Student: The target is an HPt domain-containing protein from Alphaproteobacteria.

Target sequence: MIEAQMKMPGLERIRARFMDMLVERLNEIDRLCDPAVSGLSPRDALEQVQMILHKIAGTAGTLGLNVLGDTARTGENTIIAFLGSGAPPKEKVYRSVADFILLAEETLDAEKR

Starting nanobody sequence: QVQLVESGGALVQPGGSLRLSCAASGFTSGYNSMRWYRQAPGKEREWVATIIGSGGIIAYEDSVKGRFTISRDDARNTVYLQMNSLKPEDTAVYYCAKSYGDDSTGELYTSWGQGTQVTVSS

Folding the sequences together gives this model.
């Protein structure tokens, strides 16, 4: 049996659009994290990264990408805490962003298979 | 599919240096990010270093900080781990991987290479 299970055509299109936007968001985060490219202070760059992660966290779960959404939320919350109080240490903030980026790259690779 | 090939492992004396390479092929959109792991005999695989994107985020496990340097050559699709001041405790099989978090739990799909053996012995 090779016929795909019933697909929701609107959901597939939303998922495909999400994946295209995910590529764009990853490229944006990469530029933001390089001060020579962004021209931003680390604080201003993290504020923008936080907003990107917020949007991804709000959408990914509705598309069945729960781990990706949770990882984005963790990164978002870690940035908010750092910008508010200076804890956790900046190194842990960037580690949480890296975890999201690596998971997002894997999510894109899996979708192409 | 992505294929990762590590090279550069060798037997060295304490205090020596090695440069490991991770060559990637089978490209997809997200090949800007990579981690190095290592696994000593009888131990769990442990994270060593991370490089994300164009190198805007680079991080190291505490015990290698200041001794190891991760870098990349985009023209060759290769990530490097320069290891200086090597200690017997650095003896392990070194892997490059695209992975999220602690791979010992199996929480994420991970693309692994075959590994390259580093032995630091007097």
């Amino acid at each position: 049996m090779i016929e795909a299970q019933m697909k929701m055509p609107g959901l597939e299109r939303i998922r495909a659009r999400f994946m295209d936007m995910l590529v764009e968001r990853l490229n944006e985060i990469d530029r933001l994290c390089d001060p020579a490219v962004s021209g931003l202070s680390p604080r201003d760059a993290l504020e923008q990264v936080q907003m990107i992660l917020h949007k991804i966290a709000g959408t990914a779960g509705t598309l069945g990408l729960n781990v990706l959404g949770d990882t984005a939320r963790t990164g978002e919350n870690t940035i908010i805490a750092f910008l508010g109080s200076g804890a956790p240490p900046k190194e842990k903030v960037y580690r949480s962003v890296a975890d999201f980026i690596l998971l997002a790259e894997e999510t894109l690779d899996a979708e192409k298979r | 599919q992505v294929q990762l090939v590590e090279s550069g492992g060798a037997l060295v004396q304490p205090g020596g240096s090695l440069r490991l390479s991770c060559a990637a092929s089978g490209f997809t959109s997200g090949y800007n990010s990579m981690r190095w792991y290592r696994q000593a005999p009888g131990k769990e695989r442990e994270w060593v270093a991370t490089i994300i994107g164009s190198g805007g985020i680079i991080a190291y496990e505490d015990s290698v900080k200041g001794r190891f340097t991760i870098s990349r050559d985009d023209a060759r699709n290769t990530v490097y781990l320069q290891m200086n001041s090597l200690k017997p405790e650095d003896t392990a099989v070194y892997y490059c991987a695209k992975s999220y978090g602690d791979d010992s739990t199996g929480e994420l799909y991970t693309s692994w290479g075959q590994g390259t053996q580093v032995t630091v012995s007097s």

All structures and binding outcomes here are computed predictions, not laboratory measurements. What does Ser33Ala, in the binder's CDR1, do?

Tutor: The modelled interaction gets stronger, and this design becomes the incumbent, the base for further edits. Ser33 touches target Leu102 and hydrogen-bonds to Glu105. Alanine gives up that bond and nestles among target Ala98, Ile101 and Leu102, which probably suit a small nonpolar group. Nearby, binder Asn32 gains a backbone hydrogen bond to target Glu105, while binder Ser54 loses its bonds to target Asp30.

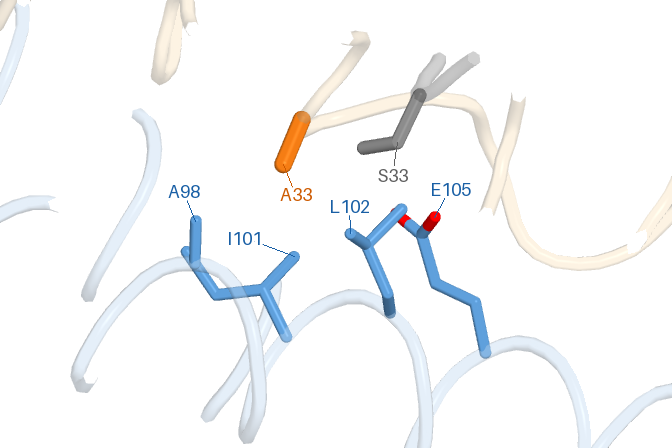
Ser33Ala is shown with the old side chain gray, the new one orange, and target Ala98, Ile101, Leu102 and Glu105 blue. In every panel, a dashed line is a polar contact in that particular model; a bond that most other predictions lack is treated as absent in the text.

Student: What about Ala59Asp, in CDR2?

Tutor: That design is far less likely to bind, by the model. Ala59 rests against target Glu91 and Tyr94, whereas aspartate yields no reliable placement of the binder. A negative charge beside Glu91 is a plausible cause.

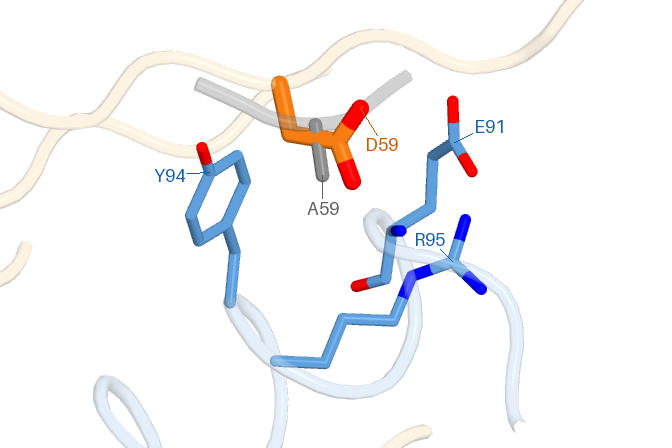
Ala59Asp appears with target Glu91, Tyr94 and Arg95.

Student: How does Ser29Asn + Ser99Arg, in CDR1 and CDR3, fare?

Tutor: The modelled interaction gets weaker, so the incumbent stays. Asn29 keeps serine's contact with target Leu108 but loses its hydrogen bonds to Asp109. Binder residue 99 only grazes the target either way. A salt bridge from binder Arg72 to target Asp30 also disappears. The lost bonds may matter, though neither edit is isolated.

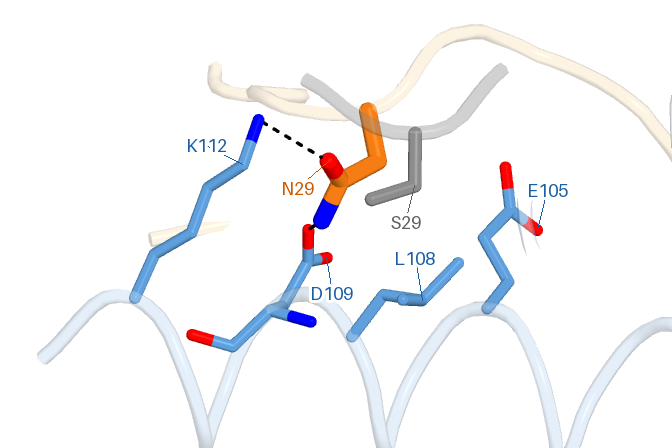
Ser29Asn is drawn with target Glu105, Leu108, Asp109 and Lys112.

Student: And Ser29Tyr + Tyr31Arg, both in CDR1?

Tutor: By the model, binding becomes much less likely. The binder sits differently, with Tyr29 finding no lasting partner and Arg31 brushing target Asp30, where Tyr31 brushes Glu105. Losing Ser29's bonds to target Asp109 may again contribute.

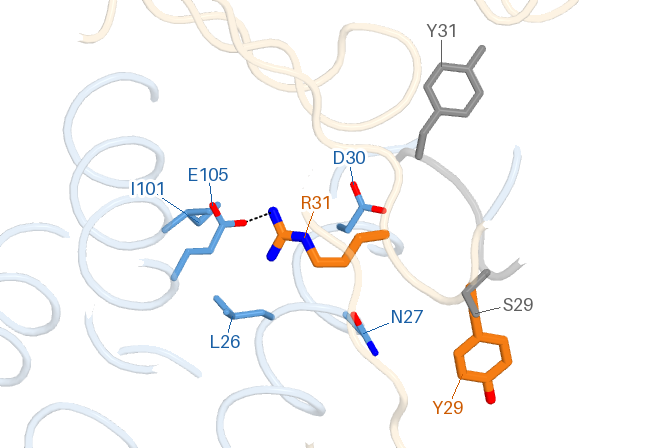
Ser29Tyr + Tyr31Arg is shown near target Leu26, Asp30 and Glu105, with the old binder laid onto the new pose.

Student: What happens with Asp103Tyr, in CDR3?

Tutor: It makes the modelled interaction far weaker. Binder Asp103 forms a salt bridge with target Arg95, despite lying near the like-charged Asp99. Tyrosine instead meets target Asn27 and Arg31 in a different binding arrangement, suggesting that the charge pair helps orient this incumbent.

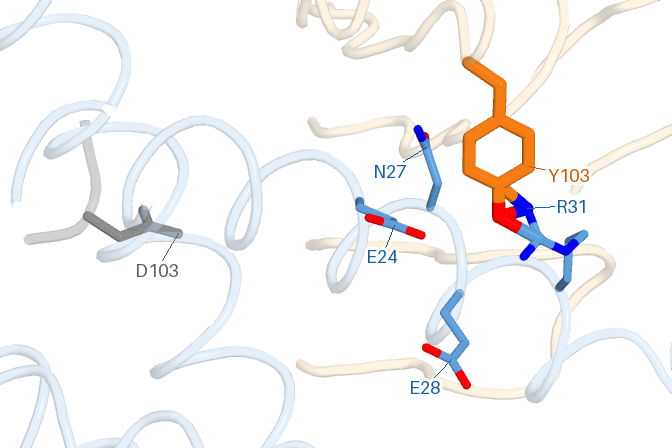
Asp103Tyr appears with target Asn27 and Arg31, the old binder superimposed on the new pose.

Student: What does Ile52Leu do in CDR2?

Tutor: The model rates it much less likely to bind. Ile52 fits against target Cys33, Val97, Ala98 and Ile101, while leucine retains only Val97 and Ala98. Binder Arg72 also loses its bridge to target Asp30. The two side chains are equal in size and both hydrophobic, so this patch seems sensitive to where the chain branches.

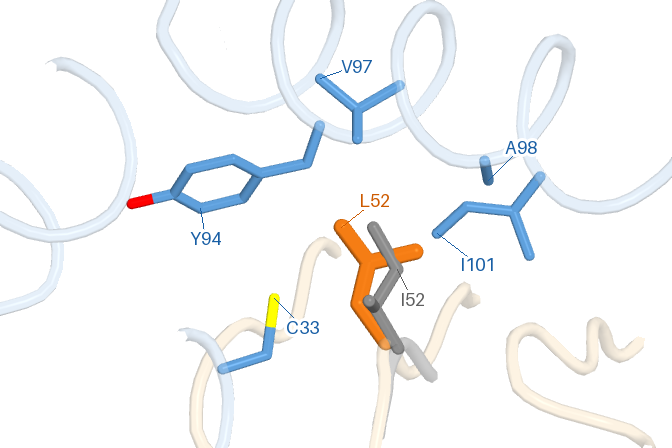
Ile52Leu is drawn with target Cys33, Tyr94, Val97, Ala98 and Ile101.

Student: And Arg35Tyr + Ser99Gly, in CDR1 and CDR3?

Tutor: The modelled interaction weakens sharply, and no dependable complex emerges. Binder Arg35 makes a salt bridge to target Asp99, hydrogen-bonds to the Arg95 backbone and touches Leu102. Binder Ser99 hardly meets the target, so losing the arginine is the likelier cause, although glycine could also loosen CDR3.

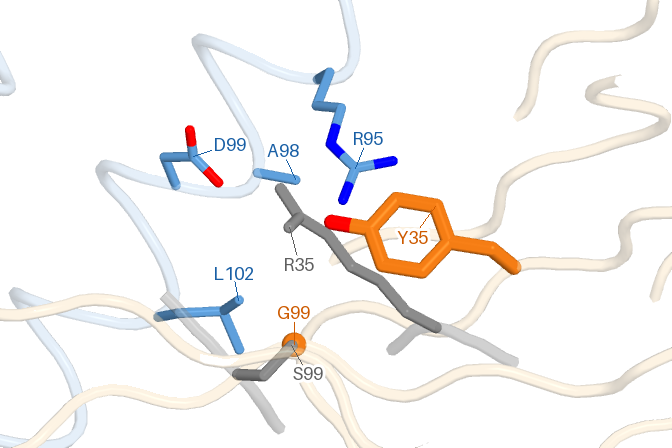
Arg35Tyr + Ser99Gly is shown with target Arg95, Ala98, Asp99 and Leu102.

Student: What about Ile57Leu + Tyr100Val, in CDR2 and CDR3?

Tutor: This design is more likely to bind, by the model, and becomes the incumbent. Leu57 keeps target Cys33 and Tyr94 as neighbors and trades Leu46 for Pro42. Val100 gives up tyrosine's reach to target Val67 and Thr71, keeps Asp99 and Leu103, and adds Leu102. A compact hydrophobic group may suit those leucines, but either edit could be responsible.

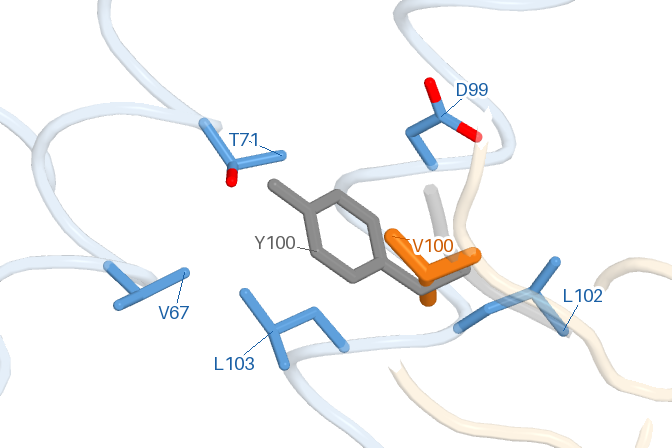
Tyr100Val appears with target Val67, Thr71, Asp99, Leu102 and Leu103.

Student: How does Ala33Ser, restoring the original CDR1 residue, fare?

Tutor: The modelled interaction gets far weaker, so alanine stays. Serine bonds to target Glu105 again but leaves Ala98 and Ile101. Binder Asn32 loses its own bonds to Glu105, although binder Tyr31 gains contacts. Both directions of this swap suggest that nonpolar fit is worth more here than serine's hydrogen bonding.

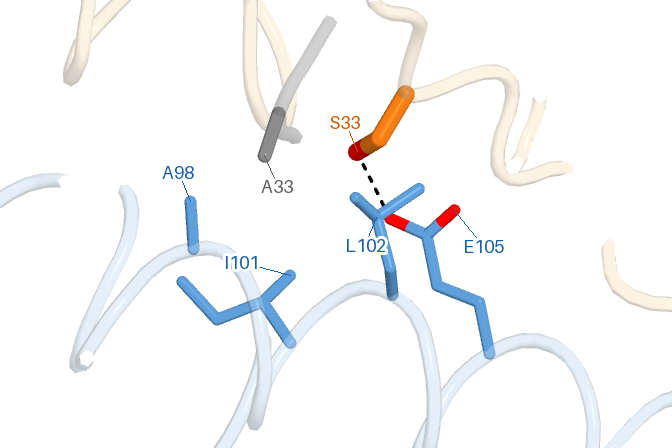
Ala33Ser is drawn with target Ala98, Ile101, Leu102 and Glu105.

Student: What comes of Gly30Thr + Ile52Trp, in CDR1 and CDR2?

Tutor: Binding is far less likely, by the model, which cannot place the binder with confidence. Gly30 only skims target Glu105, while Ile52 now lies among target Cys33, Tyr94, Val97, Ala98 and Ile101. Tryptophan probably overfills that space, though threonine may contribute too.

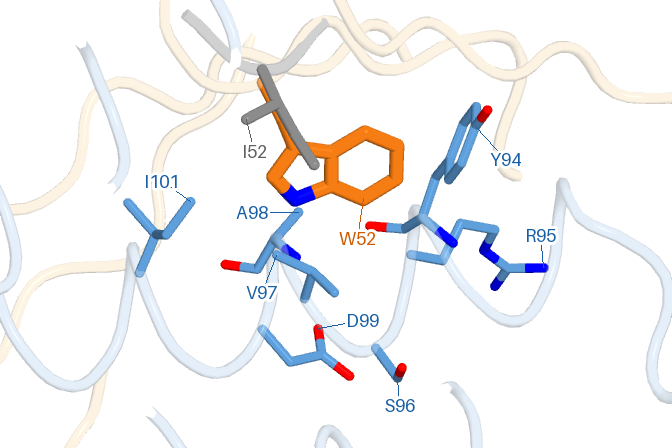
Ile52Trp is shown near target Tyr94, Val97, Ala98 and Ile101, with the variant laid onto the earlier design's pose.

Student: And Gly53Ser + Ser54Arg, both in CDR2?

Tutor: Together they strengthen the modelled interaction, giving a new incumbent. The old residues scarcely reach the target. Ser53 now hydrogen-bonds to the side chain and backbone of target Asp30 and touches Cys33, while Arg54 forms salt bridges with target Asp30 and Asp34. A hydroxyl and a positive charge appear to complement this acidic patch, though their separate shares are unknown.

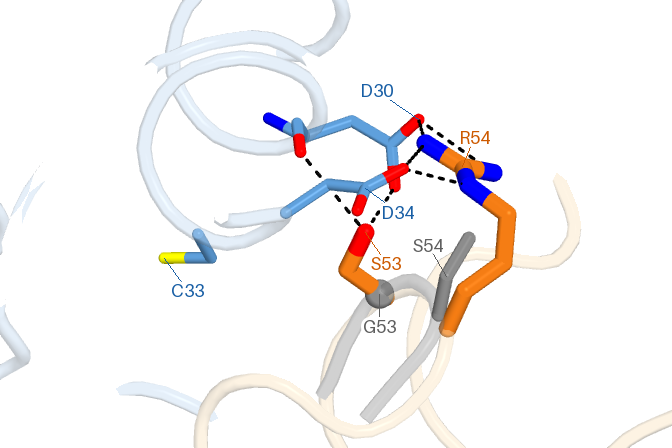
Gly53Ser + Ser54Arg appears with target Asp30, Cys33 and Asp34.

Student: What about Ser53Trp + Gly56Val, in the same loop?

Tutor: The modelled interaction becomes much weaker, with no trustworthy arrangement. Tryptophan removes the hydroxyl that bonds to target Asp30, and valine adds bulk where Gly56 passes lightly by target Cys33, Pro35 and Pro42. Either could crowd the interface or distort the loop.

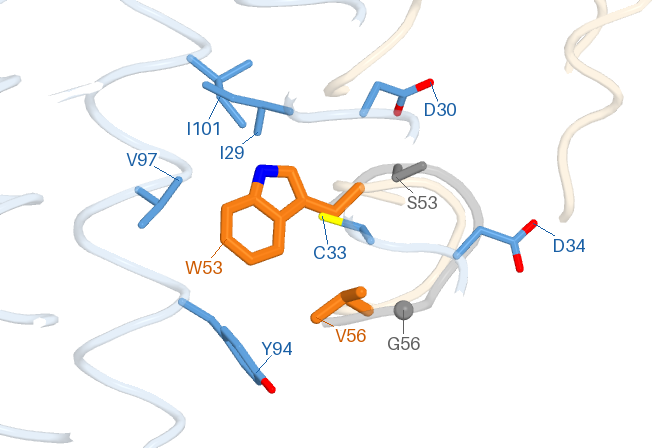
Ser53Trp + Gly56Val is drawn with target Asp30, Cys33, Asp34 and Tyr94.

Student: How does Ile52Gly + Val100Lys, in CDR2 and CDR3, turn out?

Tutor: By the model, it is far less likely to bind. The binder shifts, and neither new residue holds a stable contact. Glycine removes Ile52's hydrophobic side chain, and lysine puts a charge where valine meets target Leu102 and Leu103, so lost nonpolar contact is a reasonable explanation.

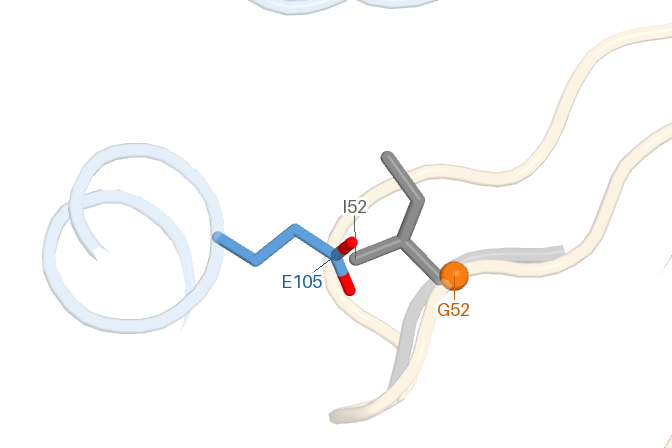
Ile52Gly is shown with target Glu105, the old binder overlaid on the new pose.

Student: And Ile52Trp + Arg54Lys, within CDR2?

Tutor: A much weaker modelled interaction results, without a convincing complex. Lysine keeps the charge that Arg54 offers target Asp30 and Asp34, albeit with shorter reach. Suspicion falls more on tryptophan's bulk, since both designs containing Trp52 fare badly, but neither tests it alone.

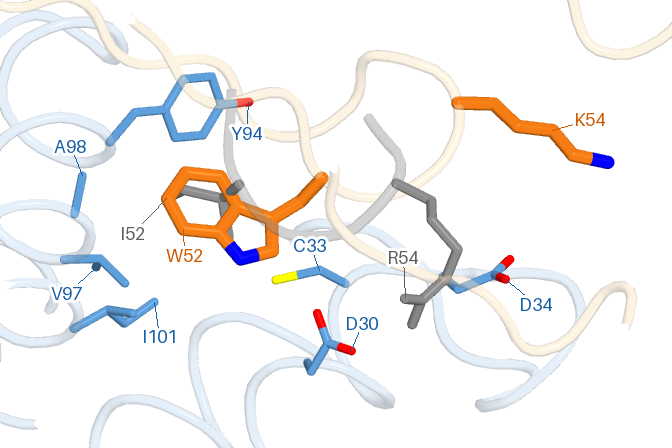
Ile52Trp + Arg54Lys appears with target Asp30, Asp34, Tyr94, Val97 and Ile101.

Student: What does Asn32Pro + Tyr109Ser, in CDR1 and CDR3, do?

Tutor: It leaves the design much less likely to bind, by the model, and its placement uncertain. Binder Asn32 touches target Asp30 and bonds to Glu105 through backbone and side chain, whereas proline has no hydrogen bond donor. Binder Tyr109 lies against target Leu103 and Glu106, which serine may be too short to cover. Either loss could matter.

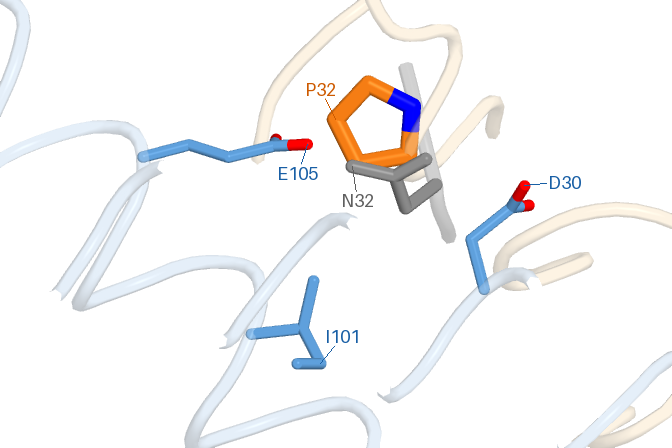
Asn32Pro is drawn with target Asp30, Ile101 and Glu105.

Student: What about Ser29Pro + Gly30Asp, in CDR1?

Tutor: The modelled interaction gets far weaker, and no clear binding position emerges. The incumbent's Ser29 hydrogen-bonds to target Asp109 and Lys112, and proline lacks both its hydroxyl and its backbone NH. Aspartate replacing Gly30 may also be repelled by nearby target Glu105.

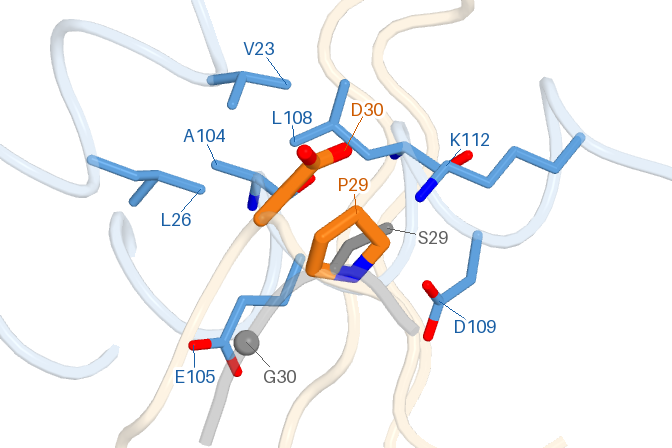
Ser29Pro + Gly30Asp is shown near target Glu105, Asp109 and Lys112, with the variant overlaid on the earlier design's pose.

Student: And Ile58Leu, in CDR2?

Tutor: The modelled interaction is essentially unchanged, and the incumbent stays. Either side chain merely brushes target Tyr94, which probably explains the indifference.

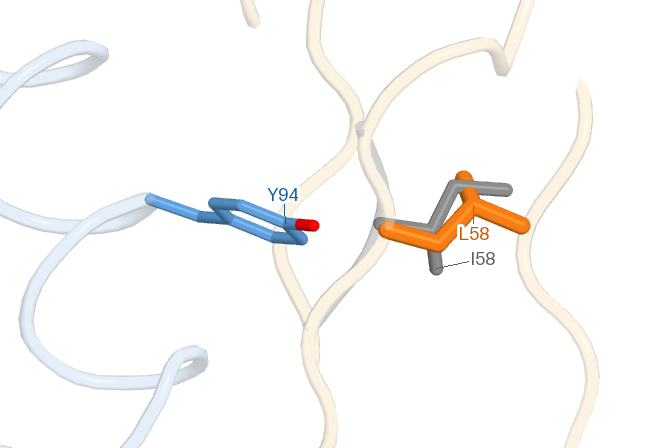
Ile58Leu appears with target Tyr94.

Student: Which design is best overall?

Tutor: The one carrying Ser33Ala + Gly53Ser + Ser54Arg + Ile57Leu + Tyr100Val. By the model, it is far more likely to bind than the starting nanobody, and its interface is predicted with confidence.

Final sequence: QVQLVESGGALVQPGGSLRLSCAASGFTSGYNAMRWYRQAPGKEREWVATIISRGGLIAYEDSVKGRFTISRDDARNTVYLQMNSLKPEDTAVYYCAKSVGDDSTGELYTSWGQGTQVTVSS

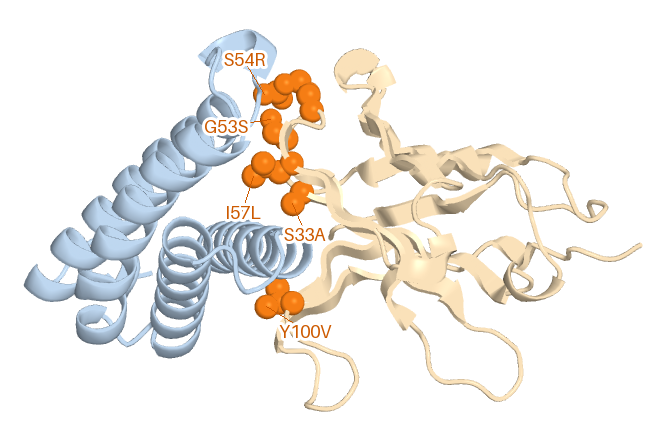
The whole final complex shows the target in pale blue and the binder in pale orange, with side chains that differ from the start as orange spheres.

Student: So what does this target want from a binder?

Tutor: The predictions favor a closely fitted hydrophobic center. The clearest evidence is for binder Ala33, against target Ala98, Ile101 and Leu102, and binder Ile52, against the patch around target Cys33 and Val97. Binder Leu57 and Val100, favored as a pair, extend that nonpolar surface, and Tyr109 adds an aromatic contact.

Around the center, they favor hydrogen bond donors and positive charges facing the target's acids. Binder Ser53 and Arg54 meet the patch at target Asp30 and Asp34, binder Arg35 meets target Asp99, binder Asn32 meets target Glu105, and binder Ser29 meets target Asp109. Support for these comes from combined edits, so each is less certain individually. Binder Lys65 and Lys98 also bridge to target Glu91 and Glu105, respectively, but are untested.

The predictions disfavor serine at binder position 33, reshaping Ile52, an acid at 59 and tyrosine at 103. More tentatively, they argue against bulk at 53 and 56, lysine at 100, and proline where the CDR1 backbone bonds to the target.